Client: The target is the fatty acid synthase alpha subunit Lsd1, possibly just one domain of it: MSQQADSEKVALEYLAQQQAQSLVRQTGIGVDIELIADINIENETFIERNFTAAEQEYCWARPNPHASFAGKWCAKEAVIKAVSSADLEHEKVWVKGSAAPLIDIEITIGASGAPMVVLHGEAKEAVEKTGVTQIKVSISHIDKFAIATAIANMW

The starting design is a 90-residue minibinder: MDRREIARLLLELYEEFDPEEDARLLAILAIVVFAEYAERNGSPSEREAVDEFLFDVLEAGDEGDGERIIRLVEEFMEEHPDLDFDFDDQ

Modelled complex:
């Protein structure tokens, strides 16, 4: 029997296994829900640390600013979770602490009125290392809660 | 709150959802429930099918099309009759 043929079969099987595993890791999903009251919009330090000036301006202009801040908070958290889920090879995309500076995960409003994600600074660099190329978010409210989901993919 | 606890909360509120008015909430519920299933039980082909399904659900939720979400869920469950939702064991 040829040793070379057996070695080639093992190598091909290894490559096929790697390709199959790569296909499985193309989409990450995150979700977050919070009591609106738990988002402390009266704490100026908390707000300044976590929300851009544009986000603050938008939220304060809404009929219910508290719910609006809570929605963006949930969306930022959902994005973190989605990116972590998408990249199994780099599970710790977000370095240290709760690591992603949430101010760098900006939740804007697109032309259609749907929320959109814009990444800045360290968050942008971290996500670029993962191969994630698209992040979509959805934000809603039910009763006393804000809820958001994010889907991150690599295509 | 982790993803499983969020799904349980949303399932408790499900009967109050109106597909025409609460399509986005219905989409979020479906995304949470089916992503949890795929992570626990999915083969590579099942994960690909779940990913496609989740994007379709998110799109339908953004469009306010709760009826489409219901159809997407029903079709997916028919194609995957062995679904196991752990959320009932409490």
């Amino acid at each position: 029997m040829s040793q070379q043929a057996d070695s080639e079969k093992v190598a091909l099987e290894y490559l096929a296994q790697q390709q199959a595993q790569s296909l499985v890791r193309q989409t990450g999903i995150g979700v977050d829900i919070e009591l609106i009251a738990d988002i402390n919009i009266e704490n100026e330090t908390f707000i300044e640390r976590n929300f851009t000036a544009a986000e603050q301006e938008y939220c304060w202009a809404r009929p219910n600013p508290h719910a609006s801040f809570a929605g963006k908070w949930c969306a930022k958290e959902a994005v973190i979770k989605a990116v972590s889920s998408a990249d199994l090879e780099h599970e710790k995309v977000w370095v240290k602490g709760s690591a992603a500076p949430l101010i760098d995960i900006e939740i804007t409003i697109g032309a259609s009125g749907a929320p959109m994600v814009v990444l800045h600074g360290e968050a942008k660099e971290a996500v670029e290392k993962t191969g994630v190329t698209q992040i979509k978010v959805s934000i809603s409210h039910i009763d006393k809660f804000a809820i958001a989901t994010a889907i991150a993919n690599m295509w | 709150m982790d993803r499983r606890e969020i799904a349980r909360l949303l399932l408790e509120l499900y009967e109050e959802f109106d597909p025409e008015e609460d399509a986005r909430l219905l989409a979020i519920l479906a995304i949470v429930v089916f992503a949890e299933y795929a992570e626990r039980n999915g083969s590579p082909s099942e994960r690909e099918a779940v990913d496609e399904f989740l994007f379709d659900v998110l799109e339908a939720g953004d469009e306010g099309d709760g009826e489409r979400i219901i159809r997407l869920v029903e079709e997916f469950m028919e194609e995957h009759p062995d679904l196991d939702f752990d959320f009932d064991d409490q």

Where does it sit?

Consultant: Three binder helices cover a largely hydrophobic face of the target's strands. Helix 1 meets target V31, I33, I142, F145 and I147; helix 2 meets I29, S140 and T149, among others; and helix 3 reaches T27, K136, I151, N153 and W155. All structures and binding effects here are computed, not measured, and may be mistaken.

Client: What comes of changing the binder's R to L at position 3 and L to I at position 58?

Consultant: The variant scores below the starting design, which remains the parent. Binder R3 rests on target V31, and binder L58 on target K136 and I151. The variant cannot be placed reliably, so its contacts offer no explanation.

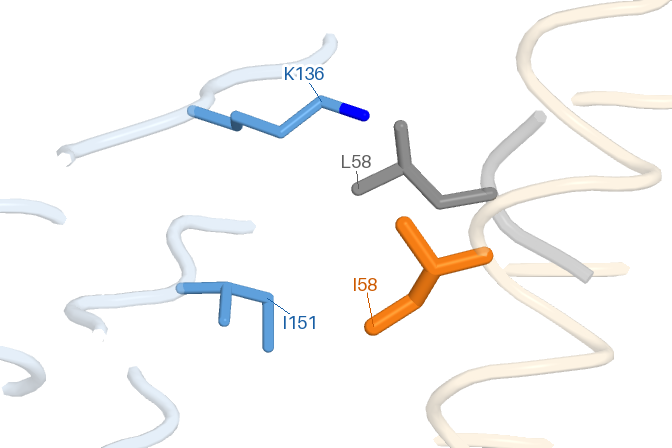
L to I at position 58, with the old side chain gray, the new one orange, and target K136 and I151 blue. Throughout, dashed lines are the polar contacts of just the one model drawn; the text counts only contacts that most of the models share.

Client: And L to D at position 9, in helix 1?

Consultant: Predicted binding is reduced. Binder L9 lies against target F145, and the variant has no dependable pose. A charged aspartate is probably a poor partner for that ring.

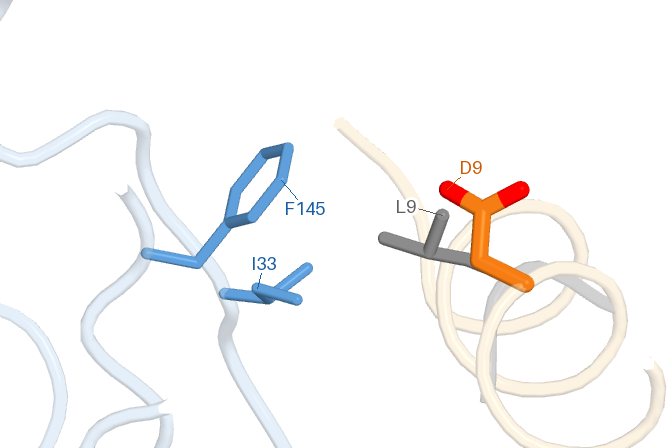
L to D at position 9, overlaid on the parent's pose, with target I33 and F145.

Client: What about R to Q at position 47 with F to W at position 55, both in helix 3?

Consultant: This ranks far higher and becomes the parent. Binder Q47 grazes target residues 23 to 26, whereas arginine had no stable contact. Binder W55 keeps target N153 and W155 and trades I151 for Q134 and K136. Binder E39 and D51 gain hydrogen bonds to target S85 and W155, respectively. The broader ring plausibly covers more surface, but neither change is isolated.

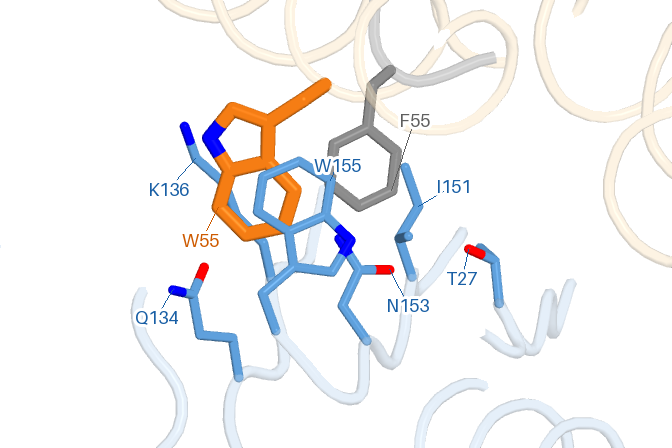
F to W at position 55, with target Q134, K136, I151, N153 and W155.

Client: How does R to G at position 24 fare?

Consultant: It is predicted to weaken binding. Binder R24, in helix 2, skims target residues 113 to 115 and 138 to 140; glycine only brushes S138 and S140. Lost reach and a more flexible helix may both contribute.

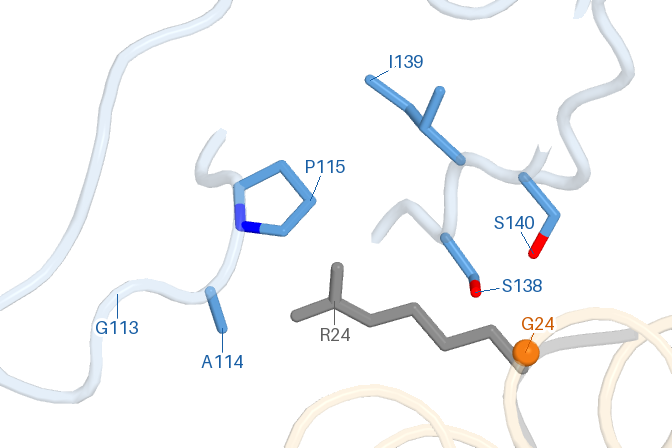
R to G at position 24, with target G113 to P115 and S138 to S140.

Client: Take L to N at position 25, E to N at position 39 and E to H at position 48.

Consultant: That scores far below the parent, and no reliable pose emerges. In the parent, binder L25 sits on target S140 and I142, binder E39 bonds to target S85, and binder E48 lacks a lasting partner. A polar amide against isoleucine could be costly, though the changes cannot be separated.

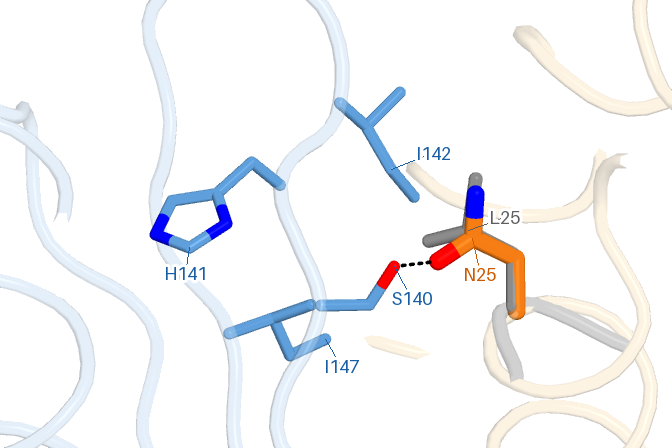
L to N at position 25, with target S140, H141, I142 and I147.

Client: What does I to L at position 31 do?

Consultant: The modelled interface deteriorates sharply. This helix 2 side chain shifts from target I29 to T149 and I151, and a new salt bridge from binder D62 to target K136 does not compensate. The two side chains are the same size, so their branching seems to matter.

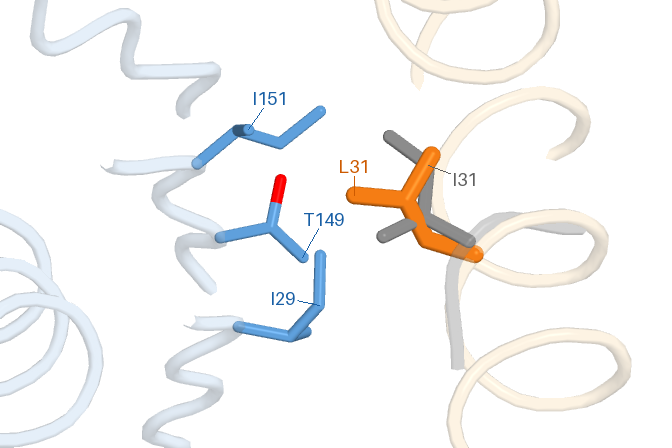
I to L at position 31, with target I29, T149 and I151.

Client: And L to M at position 10 with E to D at position 48?

Consultant: The pair ranks lower. Binder M10 touches target I147 as leucine did, and position 48 stays unengaged. The hydrogen bonds to target S85 and W155 disappear, but contacts at the changed positions do not explain why.

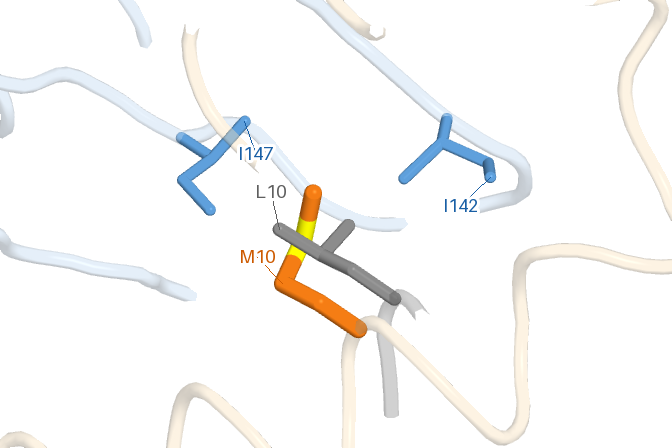
L to M at position 10, with target I142 and I147.

Client: What about L to Q at position 10 with A to L at position 38?

Consultant: Predicted binding is greatly reduced, and the placement is uncertain. Binder L10 had leaned on target I147, while binder A38 lightly touched target T27 and I29. Glutamine may bury a polar group, or leucine may crowd helix 2.

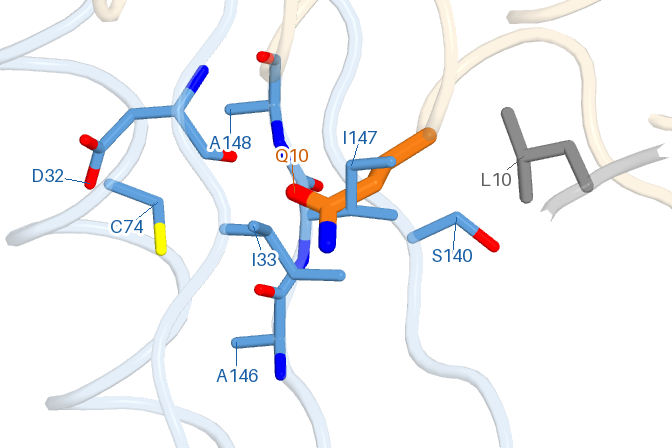
L to Q at position 10, overlaid on the parent's pose, with target I33, S140 and I147.

Client: How about F to L at position 17 and E to I at position 59?

Consultant: This variant scores below the parent. Binder F17 had contacted target I142, and binder E59 had formed a salt bridge with target K136. Neither replacement holds a contact, so either loss could be responsible.

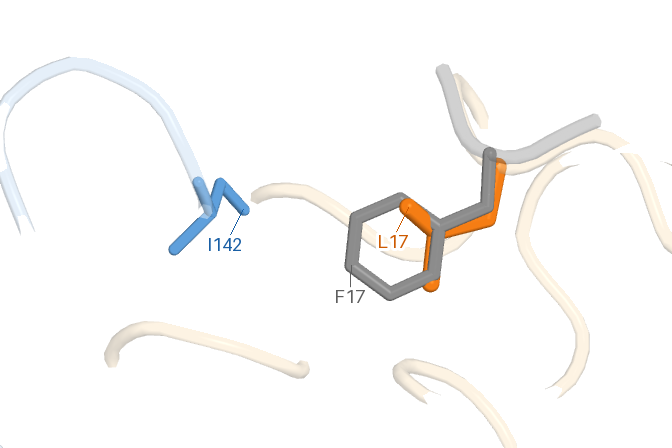
F to L at position 17, with target I142.

Client: What happens with L to I at position 58 alone?

Consultant: Predicted binding is essentially unchanged, and the parent stays. Binder I58 keeps target K136, V137 and I151 and adds S138, while binder D51 loses target W155. This tolerance suggests that position 3 was the trouble in the first variant, although the parent differed.

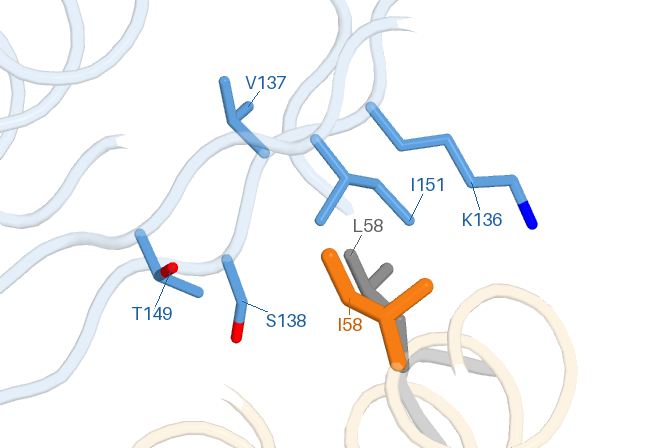
L to I at position 58, with target K136, V137, S138 and I151.

Client: Consider A to P at position 23, L to I at position 54 and W to E at position 55.

Consultant: It ranks far lower, without a trustworthy pose. Binder A23 had no regular contact, and binder L54 only grazed target T27, I29 and I151. Glutamate removes the ring spanning target Q134, K136, N153 and W155, and proline could disturb helix 2; either might explain the drop.

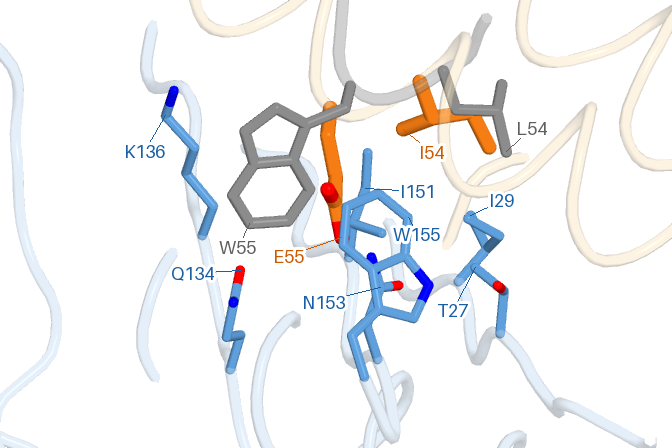
W to E at position 55 and L to I at position 54, overlaid on the parent's pose, with target I29, K136, I151 and W155.

Client: And E to L at position 48?

Consultant: The modelled interface improves greatly, making this the parent. Where glutamate found no partner, binder L48 settles against L23 on a target helix. Binder L9 and L13 also gain contact with target F145, although the hydrogen bonds to target S85 and W155 go. The likely benefit is burying two leucines together, extending the interface beyond the strands.

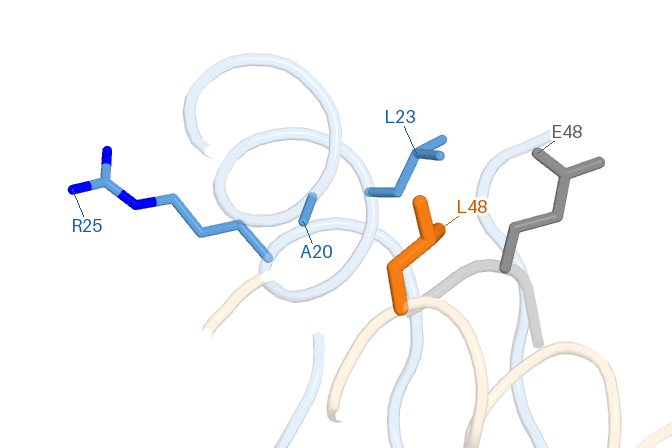
E to L at position 48, with target A20, L23 and R25.

Client: What of R to L at position 3, V to A at position 32 and D to Y at position 51?

Consultant: Together they are predicted to weaken binding. Binder L3 retains target V31, but binder A32 hardly reaches it. Binder Y51 adds target V24 and I29 to the existing T27 contact. Elsewhere, binder D22 loses its hydrogen bond to target S140, and binder I28 loses target S138 and I139. Looser packing along helix 2 may outweigh the tyrosine's added reach.

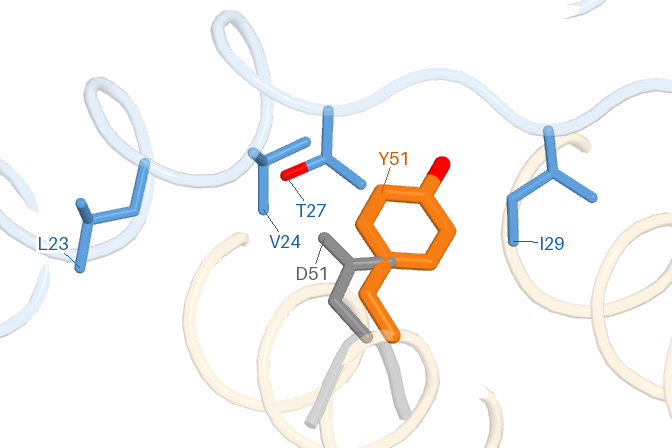
D to Y at position 51, with target L23, V24, T27 and I29.

Client: How does A to G at position 35 compare?

Consultant: It scores far below the parent. The methyl group of binder A35 sits on target I29, which glycine scarcely meets, and several helix 1 contacts vanish too. That methyl probably both fills a small space and steadies helix 2.

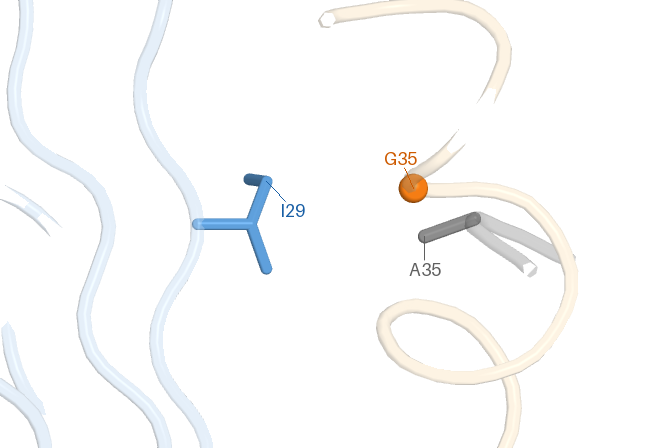
A to G at position 35, with target I29.

Client: And F to H at position 17 with P to I at position 44?

Consultant: The variant ranks about level with the parent and is not kept. Binder H17 holds target D143 and adds I142. Binder I44 lies against target R25, whereas proline brushed Q21. Another ring seems acceptable at position 17, unless the two effects cancel.

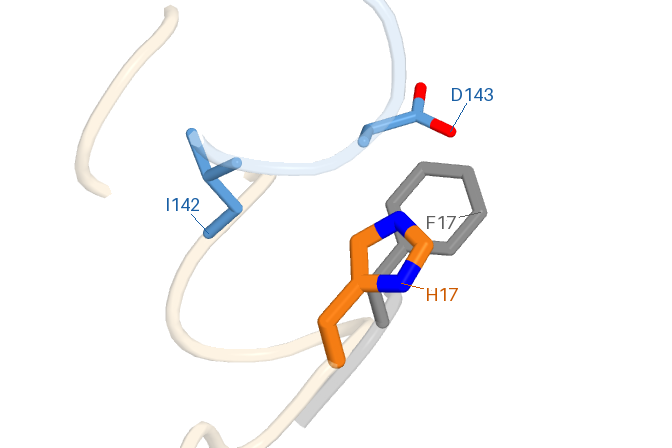
F to H at position 17, with target I142 and D143.

Client: What about L to N at position 13, F to N at position 17 and D to M at position 62?

Consultant: Predicted binding is sharply reduced. Binder N13 keeps target I142 but loses F145, and binder N17 lets go of target D143. Binder M62 retains target A114 and adds K136. Small polar residues probably cover the hydrophobic patch under helix 1 poorly, though methionine may share the blame.

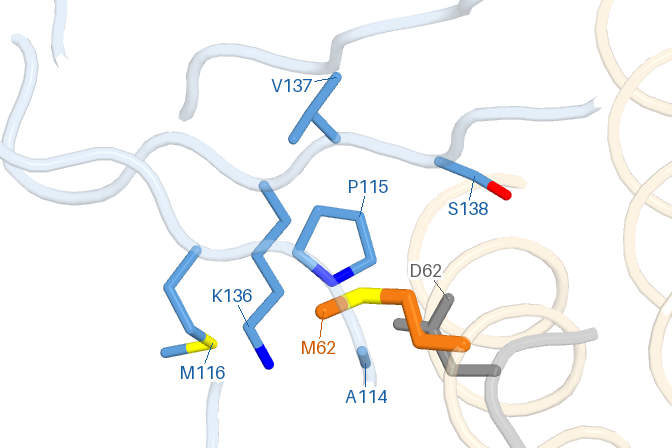
D to M at position 62, with target A114, P115, K136 and S138.

Client: Take L to H at position 10, Y to F at position 14 and W to F at position 55.

Consultant: That ranks far lower, and its pose is unresolved. In the parent, binder L10 covers target I147, binder Y14 skims target I142, and binder W55 spans target Q134, K136, I151 and N153. Added polarity at position 10 and a smaller ring at 55 are both plausible causes.

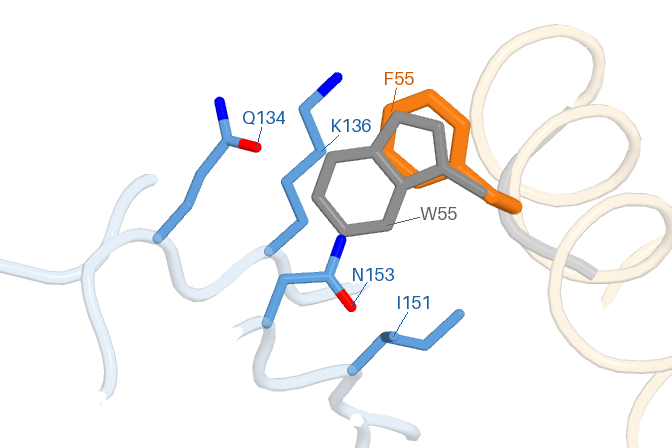
W to F at position 55, overlaid on the parent's pose, with target Q134, K136, I151 and N153.

Client: And D to Y at position 51, E to D at position 52 and D to N at position 62?

Consultant: These helix 3 changes are predicted to strengthen binding, and all are kept. Binder Y51 extends from target T27 to V24 and I29, and binder position 52, previously unengaged, grazes target W155. Binder N62 keeps target A114 and adds hydrogen bonds to S138 and the V137 backbone. Unlike aspartate, its amide can donate hydrogen bonds, which may suit this strand. No change earns sole credit, and Y51 also appeared in a lower-ranking variant.

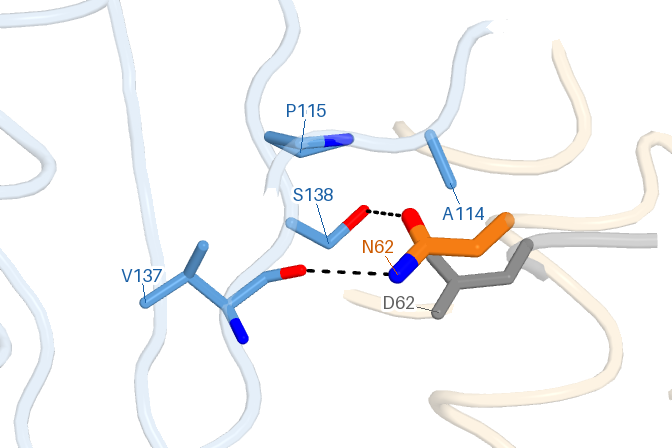
D to N at position 62, with target A114, P115, V137 and S138.

Client: Which design is best overall?

Consultant: That last variant, which scores far above the start and carries Q47, L48, Y51, D52, W55 and N62, all in helix 3: MDRREIARLLLELYEEFDPEEDARLLAILAIVVFAEYAERNGSPSEQLAVYDFLWDVLEAGNEGDGERIIRLVEEFMEEHPDLDFDFDDQ

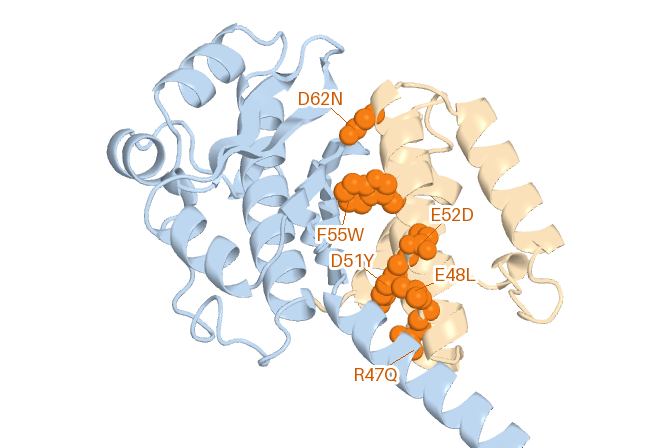
The final complex, with the target pale blue, the binder pale orange and the changed side chains as orange spheres.

Client: So what does this target want from a binder?

Consultant: The predictions favor closely fitted hydrophobic cover for the strands: binder L9, L10, L13 and L25 over target I142, F145 and I147, and binder I28 and V32 over target T149 and V31. They also favor keeping isoleucine at binder position 31, alanine at 35, arginine at 24 and probably a ring at 17.

On helix 3, the clearest predicted gain is leucine at position 48 against target L23. Tryptophan at 55, tyrosine at 51, an amide at 62 and glutamate at 59 facing target K136 are supported only by combined changes, while 58 accepts leucine or isoleucine. The predictions argue against glycine at 24 or 35, leucine at 31, and polar or charged replacements for the leucines covering the target's hydrophobic patch.